The target is a reductase from Weissella, possibly a single domain of it: MLIIVRKDQSKIVMGLLSYSPNLPDILAVQREYDWYQSDDNRDILLWRDENTHHFTVLLGVARVYNSLVIRRIVFSPEVQPKQKLKLGRKIYQALQSQYPDQVIMGSIATQKFVTKWRDMQ

The starting binder is a nanobody (VHH): QVQLQESGGGLVQAGGSLRLSCAASGYTTSFYINGWYRQAPGKEREFVAAIFPKGLTDYADSVKGRFTISRDNAKNTVYLQMNSLKPEDTAVYYCAAVDVRSPDAEDYWGQGTQVTVSS

Structure prediction before any mutation:
């Protein structure tokens, strides 16, 4: 289940962002969080697992013209590598439902994953 | 359920060192932010240090360079190494934990351990 993060959930968001290998220190994590909070066209989305009720995936997204750009994808360590493609497919379907007028795409860094999520439909 | 218990507090002279420990049970540290907070008499509880699941650390400005937070995942124990202690570091120190996966992200707290720094 895909949830837009609320402002009072900053600890969860910063915790999940901290799993990112390309955010090397806490200042980088804080700047990433603040970047999403600074513009109404940017959102942090959390995937809540239907069985455990844990937040298992974080997406950083930006609406640019007619596109929803997935800029960041972070999996919690509790998600097994073999489960990631199935989970991505569910997330892609949920994104299509929540953003029906947007073309879902990746950034340079994420497009290969987004393509796999779409093509596995 | 998460349980936290601090130890290692005591009386120490200014300029001295002390190491606090926080024994944790009921969780896996790879999913938690662990932290230390302190409360001096008549003051609000304040942030001291935190360690994130992958080992990133954060410190209050007042303790940077003097205090070090660390975690031993095998022992489920969080540490606060306090060096160059000052009388203004006198407080009850609390260990805290937050599950980064939980929608209801409640902070868990220990009972506290007293640290007293004499001049």
């Amino acid at each position: 289940m895909l949830i837009i993060v609320r402002k009072d959930q900053s600890k969860i968001v910063m915790g999940l962002l901290s799993y990112s290998p390309n955010l090397p220190d806490i200042l980088a994590v804080q700047r990433e969080y603040d970047w999403y909070q600074s513009d109404d066209n940017r959102d942090i989305l959390l995937w809540r697992d239907e069985n455990t009720h844990h937040f298992t995936v974080l997406l950083g997204v930006a609406r640019v013209y007619n596109s929803l750009v997935i800029r960041r994808i972070v999996f919690s360590p509790e998600v097994q590598p073999k489960q990631k493609l199935k989970l991505g497919r569910k997330i892609y379907q949920a994104l299509q439902s929540q953003y029906p007028d947007q073309v879902i795409m990746g950034s340079i860094a994420t497009q290969k994953f987004v393509t796999k999520w779409r093509d596995m439909q | 359920q998460v349980q936290l218990q601090e130890s290692g507090g005591g009386l120490v002279q200014a300029g001295g060192s002390l190491r606090l420990s926080c024994a944790a049970s009921g969780y896996t540290t790879s999913f938690y932010i662990n932290g230390w907070y302190r409360q001096a008499p008549g003051k609000e509880r304040e942030f001291v240090a935190a360690i994130f699941p992958k080992g990133l650390t954060d410190y209050a400005d007042s303790v940077k360079g003097r205090f070090t937070i660390s975690r031993d995942n095998a022992k489920n124990t969080v540490y606060l190494q306090m060096n160059s202690l000052k009388p203004e570091d006198t407080a009850v120190y609390y260990c805290a934990a937050v599950d980064v996966r939980s929608p209801d992200a409640e902070d868990y707290w220990g009972q506290g351990t007293q640290v007293t720094v004499s001049s």

Residues are numbered sequentially along each chain, not by an antibody scheme. All structures and outcomes are computed: they describe predicted interface quality, with no experiment behind them.

The site combines helical target residues, including K11, G15, S18, Y19 and I26, with neighbouring loops. The binder's CDR1 meets target Y19, P77 and E78, while CDR2 lies along the stretch from M14 to I26. CDR3 covers target K11, I12, G15 and Y19 and reaches across to H54, F55 and E78. Each mutant is built on the best design so far, the incumbent, and compared with it. Replacements always refer to the binder.

The first mutant combines D58G, R101Y and D107N, and ranks far worse. In the incumbent, D58 rests against target I26, while R101 and D107 form salt bridges with target E78 and K11. The mutant has no reliable pose, so its contacts are unknown, but neutral tyrosine and asparagine cannot make those ion pairs.

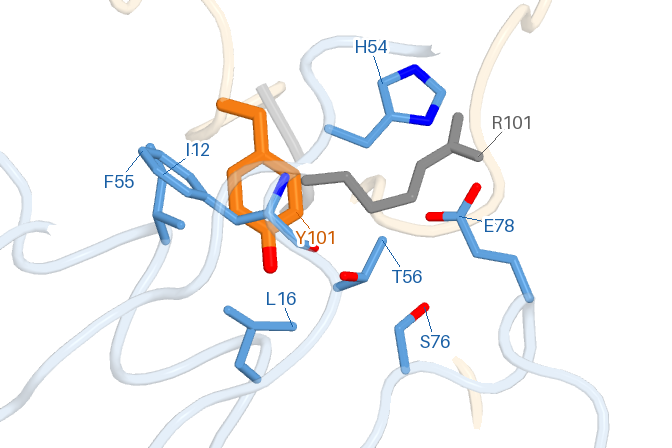
R101Y laid onto the incumbent's pose near target H54, F55 and E78, with the old side chain gray, the new one orange and target residues blue. Dashes in these pictures mark polar contacts in a single prediction; the text goes by what most predictions agree on, which may be fewer bonds.

With F52L, L56M and R101Y, the modelled interaction gets much weaker. Binder F52 normally spreads its ring over target M14, G15, S18 and I26, and binder L56 touches target D25. No dependable pose emerges, perhaps because a smaller side chain at 52 compounds the loss of the arginine.

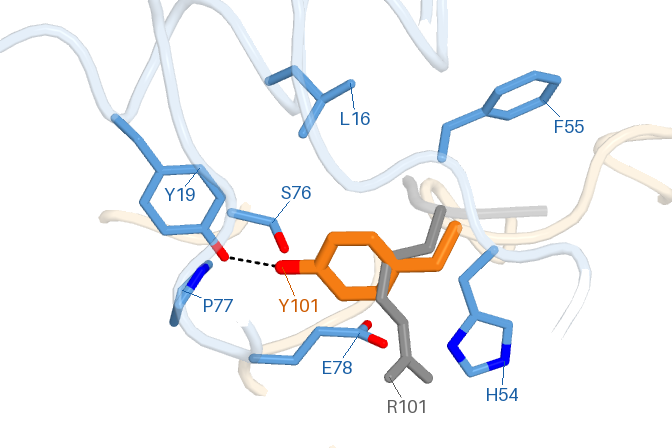
R101Y among target Y19, H54, F55 and E78.

Pairing F52N with P103S is predicted to be strongly deleterious. Small polar residues displace both the aromatic ring and a proline that leans on target R48 and F55. The binder can no longer be placed with confidence; lost nonpolar surface and a looser CDR3 are both plausible causes.

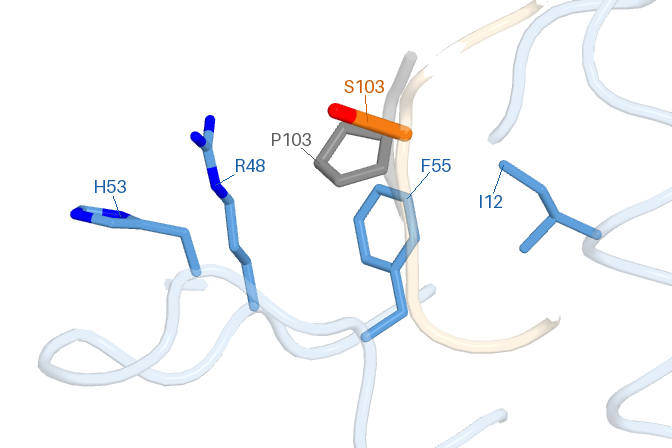
P103S laid onto the incumbent's pose beside target I12, R48, H53 and F55.

S30W, F52S and R101Y together rank far worse. The incumbent's S30 bonds to target Y19 through its backbone, which tryptophan could in principle also do. The other replacements remove a broad packing surface and a charge, but without a trustworthy pose the blame cannot be divided.

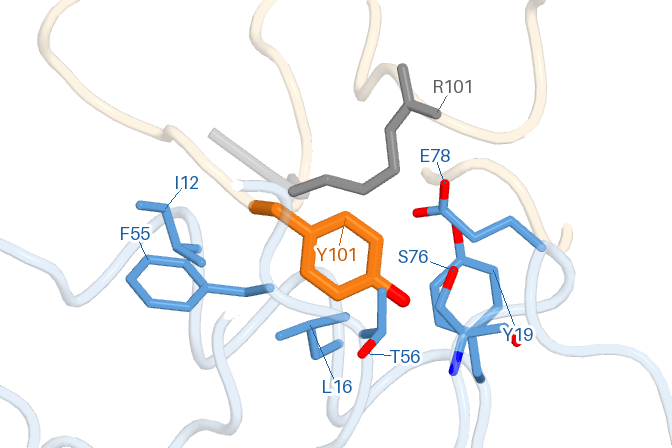
R101Y laid onto the incumbent's pose near target L16, Y19, F55 and E78.

The combination of F31H and L56V is expected to hurt badly. Binder F31 lies against target P77 and E78, and histidine is more polar; valine may be too short to reach target D25 as L56 does. These remain guesses, since the mutant's placement is uncertain.

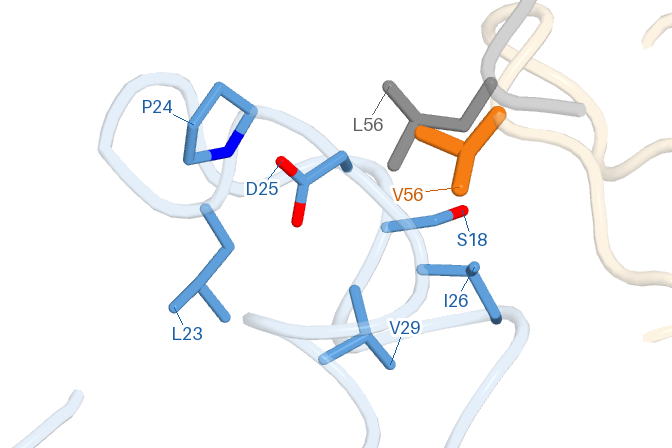
L56V beside target P24, D25 and I26.

With K54R, V98L and D104S, the modelled interaction gets stronger, and this mutant becomes the incumbent. R54 keeps the lysine's packing against target Y19 and adds hydrogen bonds to the backbone of target S18 and S20. Arginine's guanidinium group can donate in several directions, which suits exposed carbonyls where a helix gives way to a loop. L98 packs against target K11, which the shorter valine only grazes, while position 104 makes no lasting contact either way. The new contacts probably explain the gain, though no replacement is tested alone.

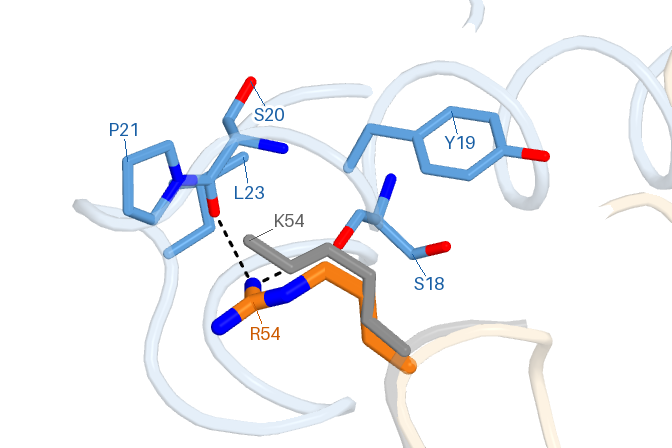
K54R beside target S18, Y19, S20 and L23.

Adding S30I, V100L and A105S is predicted to be beneficial, and all three are carried forward. I30 retains the backbone hydrogen bond to target Y19, and L100 covers target G15 and Y19 as valine does. Position 105 gives up target I12, and binder P103 loses its packing with target R48 and H53. In exchange, the backbones of binder D99 and S102 now hydrogen-bond to target K11. The benefit may therefore come from CDR3 settling differently around that lysine.

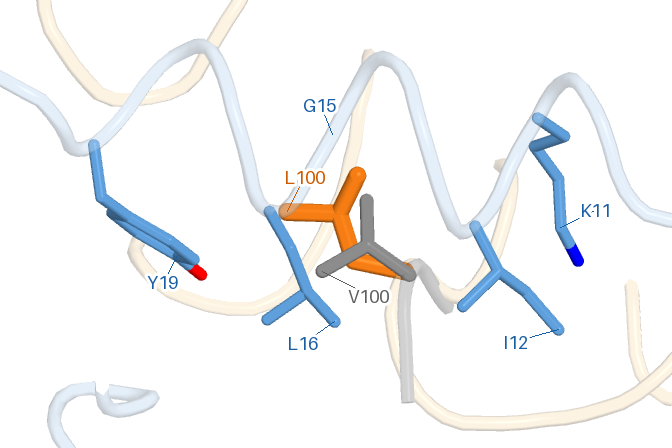
V100L near target G15, L16 and Y19.

The mutant carrying F31M, P53V and S104T ranks far worse. It removes the ring facing target P77 and E78 and the proline against target Y19, whereas binder S104 only brushes target K11. No convincing pose is found. Proline restricts the backbone, so its loss may also disturb the shape of CDR2.

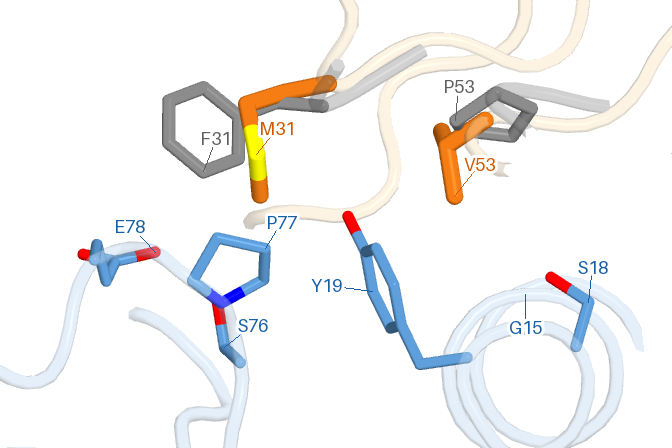
F31M and P53V with target Y19, P77 and E78.

F52Y, P53W and R101I make the modelled interaction much weaker. The first two add bulk where CDR2 already meets the target helix. Isoleucine replaces an arginine that lies along target H54 and pairs backbone to backbone with target F55. Crowding and lost reach are possible explanations, but the pose is unresolved.

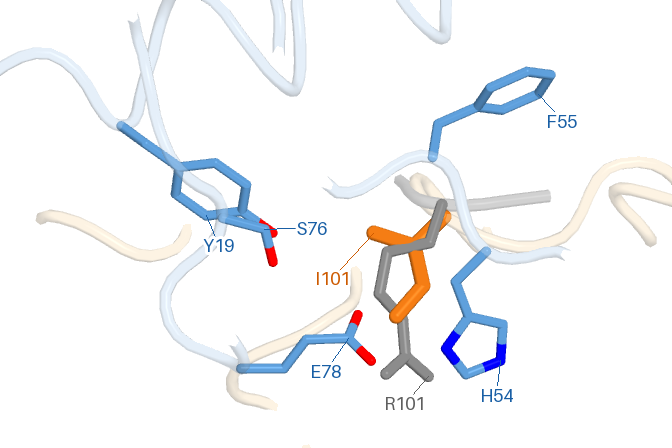
R101I near target H54, F55 and E78.

Introducing P53Y, S102L and P103H is predicted to be highly deleterious. The proline against target Y19 is again replaced, and larger side chains enter the CDR3 segment whose backbone bonds to target K11. Either loop might be distorted, although no reliable complex is available to show it.

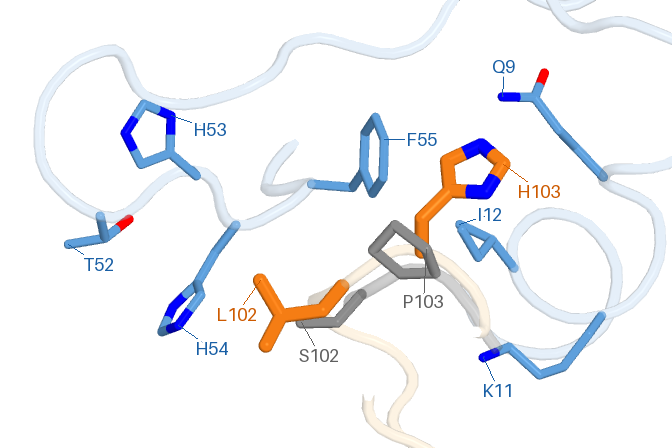
S102L and P103H near target K11, I12, H53 and F55.

A mutant with F52L, R54L and L56D ranks far worse. In the incumbent, R54 bonds to the backbone of target S18, S20 and L23, which a leucine side chain cannot do. Aspartate at 56 would also put a negative charge next to target D25. Both may contribute to the lack of a settled pose, as may the missing ring at 52.

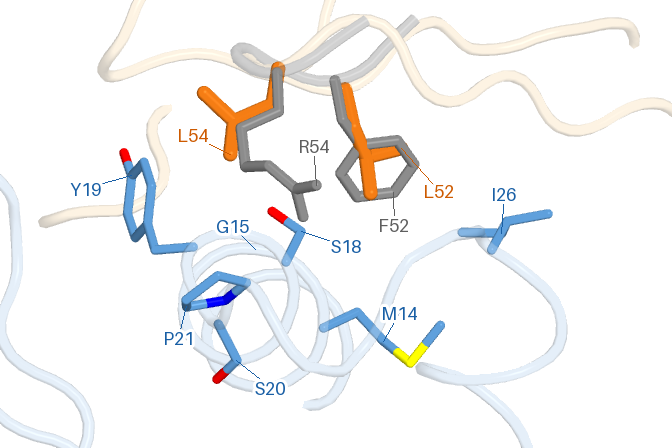
F52L and R54L with target M14, S18, Y19, S20 and I26.

I30V, R54T and L56F are expected to hurt. V30 keeps its backbone bond and touches target P77, and F56 extends beyond target D25 to S18, P24, I26 and V29. T54, however, merely packs against target S18 and Y19, without the arginine's hydrogen bonds. The wider packing apparently fails to make up for those polar contacts.

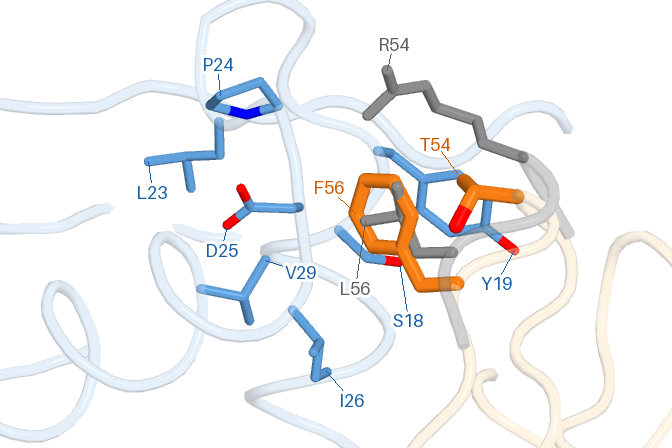
L56F and R54T with target S18, Y19, P24, D25, I26 and V29.

With S102G and S104Y, the modelled interaction gets far weaker. G102 makes only glancing contacts, Y104 finds no steady partner, and the backbone bonds from binder positions 99 and 102 to target K11 disappear, although binder P103 regains target R48. Glycine's flexibility may be responsible: even a bond made by the backbone can depend on the side chain that shapes it.

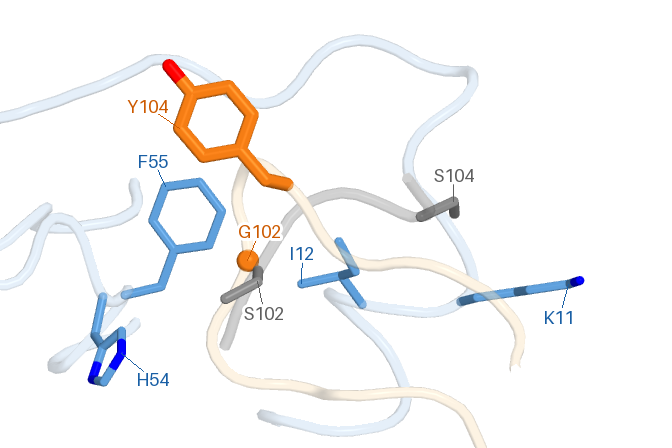
S102G and S104Y near target K11, I12, H54 and F55.

Combining T29S, I30G and L100I gives a mutant that ranks far worse. Position 29 stays out of steady contact, G30 keeps the bond to target Y19, and I100 adds target L16 to its packing. These local contacts do not explain the drop. A likelier cause is that binder D99 and S102 again lose their hold on target K11.

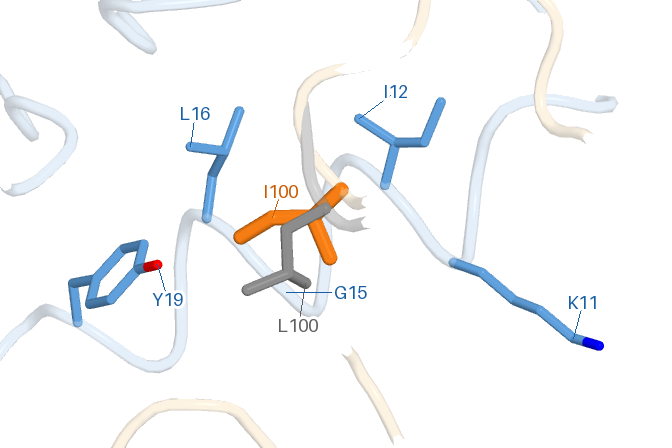
L100I among target K11, G15, L16 and Y19.

I30S, R54K and S105A, each a return to the starting residue, are predicted to be strongly deleterious. The mutant has no well-defined pose. Lysine at 54 lacks the arginine's bonds to the target backbone in the starting design, which may be part of the reason. Yet that design docks with all three residues, so their effect seems to depend on the rest of CDR3.

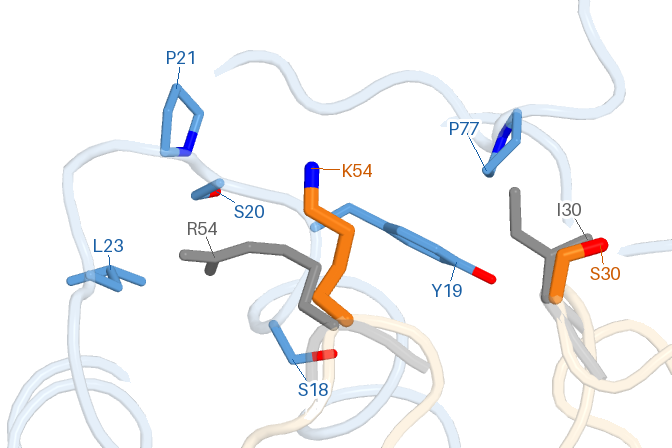
R54K and I30S with target S18, Y19, S20, L23 and P77.

The pair P53I and R54N is expected to hurt greatly. Both incumbent residues press against target Y19, and the mutant cannot be positioned reliably. Asparagine can donate hydrogen bonds, but it is probably too short to stand in for arginine, especially without the neighbouring proline.

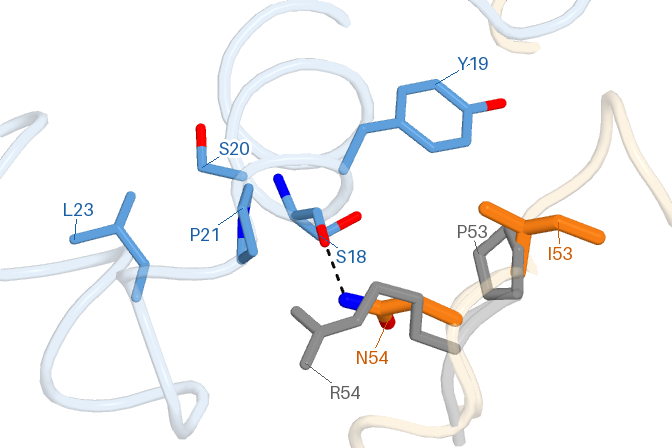
R54N and P53I beside target S18, Y19, S20 and L23.

F52L, D58S and L100N weaken the modelled interaction. L52 still reaches target S18 and I26 but leaves M14 and G15, while S58 keeps contact with target I26. The polar N100 loses target Y19, and binder R54 drops its bond to target S20. Leucine at 52 is thus compatible with a pose, but thinner coverage of the helix appears costly.

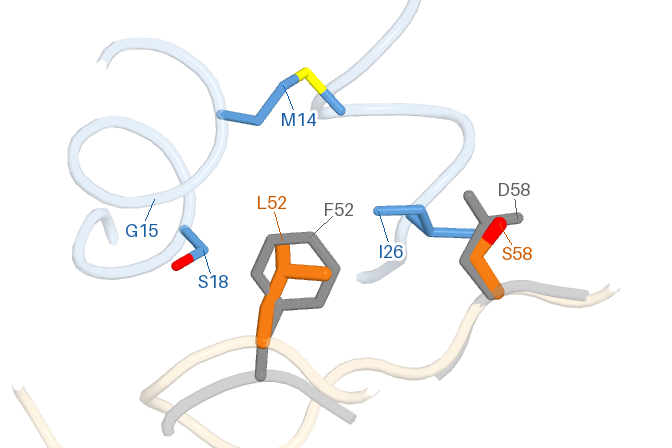
F52L and D58S with target M14, G15, S18 and I26.

The mutant with L100I and E106T ranks far better and becomes the incumbent. I100 packs against target L16 as well as G15 and Y19. Isoleucine branches close to the backbone, which may suit the shallow hollow that glycine leaves on a helix. The same replacement appears in the far worse mutant with T29S and I30G, but here the bonds to target K11 survive. Position 106 has no steady contact before or after; an indirect effect through charge or loop shape is possible, so isoleucine cannot take sole credit.

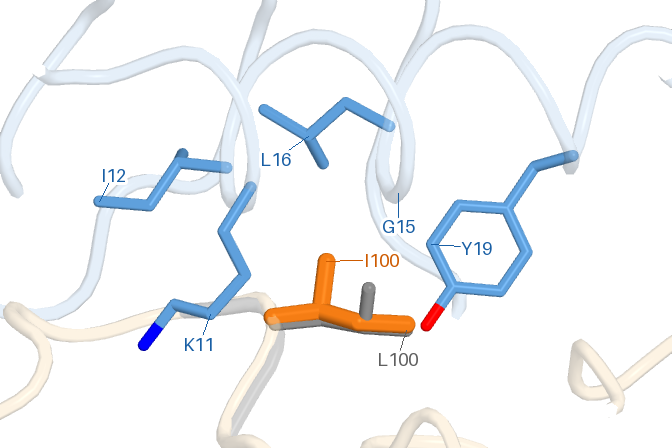
L100I beside target I12, G15, L16 and Y19.

T57S with L98I is predicted to be strongly deleterious. Locally little changes: position 57 still skims target I26, and position 98 still meets target K11. However, binder D99 and S102 lose their bonds to that lysine, and the incumbent's salt bridge from R101 to target E78 breaks. Moving the side-chain branch at 98 may shift CDR3 as a whole, though T57S could contribute.

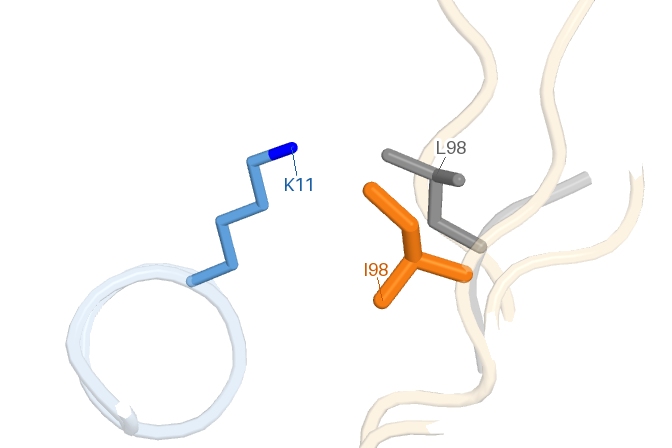
L98I beside target K11.

The best design carries S30I, K54R, V98L, V100I, D104S, A105S and E106T. It ranks far better than the start and has a confidently predicted interface.

Its sequence is: QVQLQESGGGLVQAGGSLRLSCAASGYTTIFYINGWYRQAPGKEREFVAAIFPRGLTDYADSVKGRFTISRDNAKNTVYLQMNSLKPEDTAVYYCAALDIRSPSSTDYWGQGTQVTVSS

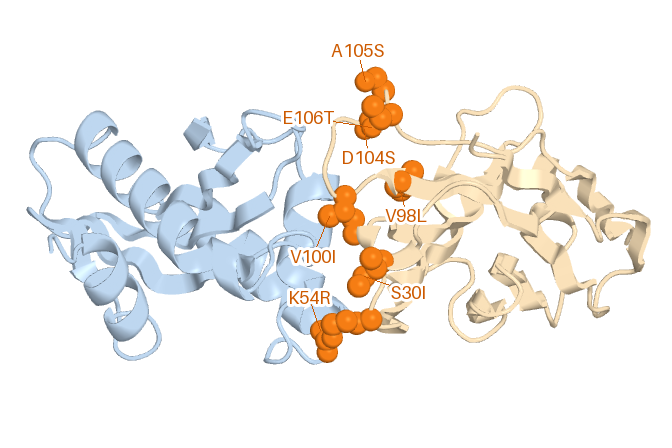
The whole final complex, with the target pale blue, the binder pale orange and the side chains that differ from the start as orange spheres.

The predictions favor a binder that covers the target helix around G15 and Y19 with nonpolar side chains: phenylalanine at 52, proline at 53 and isoleucine at 100. Around that patch they favor arginine at 54 for the backbone of target S18, S20 and L23, arginine at 101 for target H54 and E78, and phenylalanine at 31 against target P77. They also favor a CDR3 that surrounds target K11, with leucine at 98, aspartate at 107 and backbone hydrogen bonds from 99 and 102.

Because the replacements come in groups, these preferences are inferences. They argue against exchanging the ring at 52 or the proline at 53, removing either arginine, or placing an acid beside target D25. They also counsel caution with glycine and even conservative replacements in the binding loops, since every mutant seen to lose the backbone bonds to target K11 ranks far worse.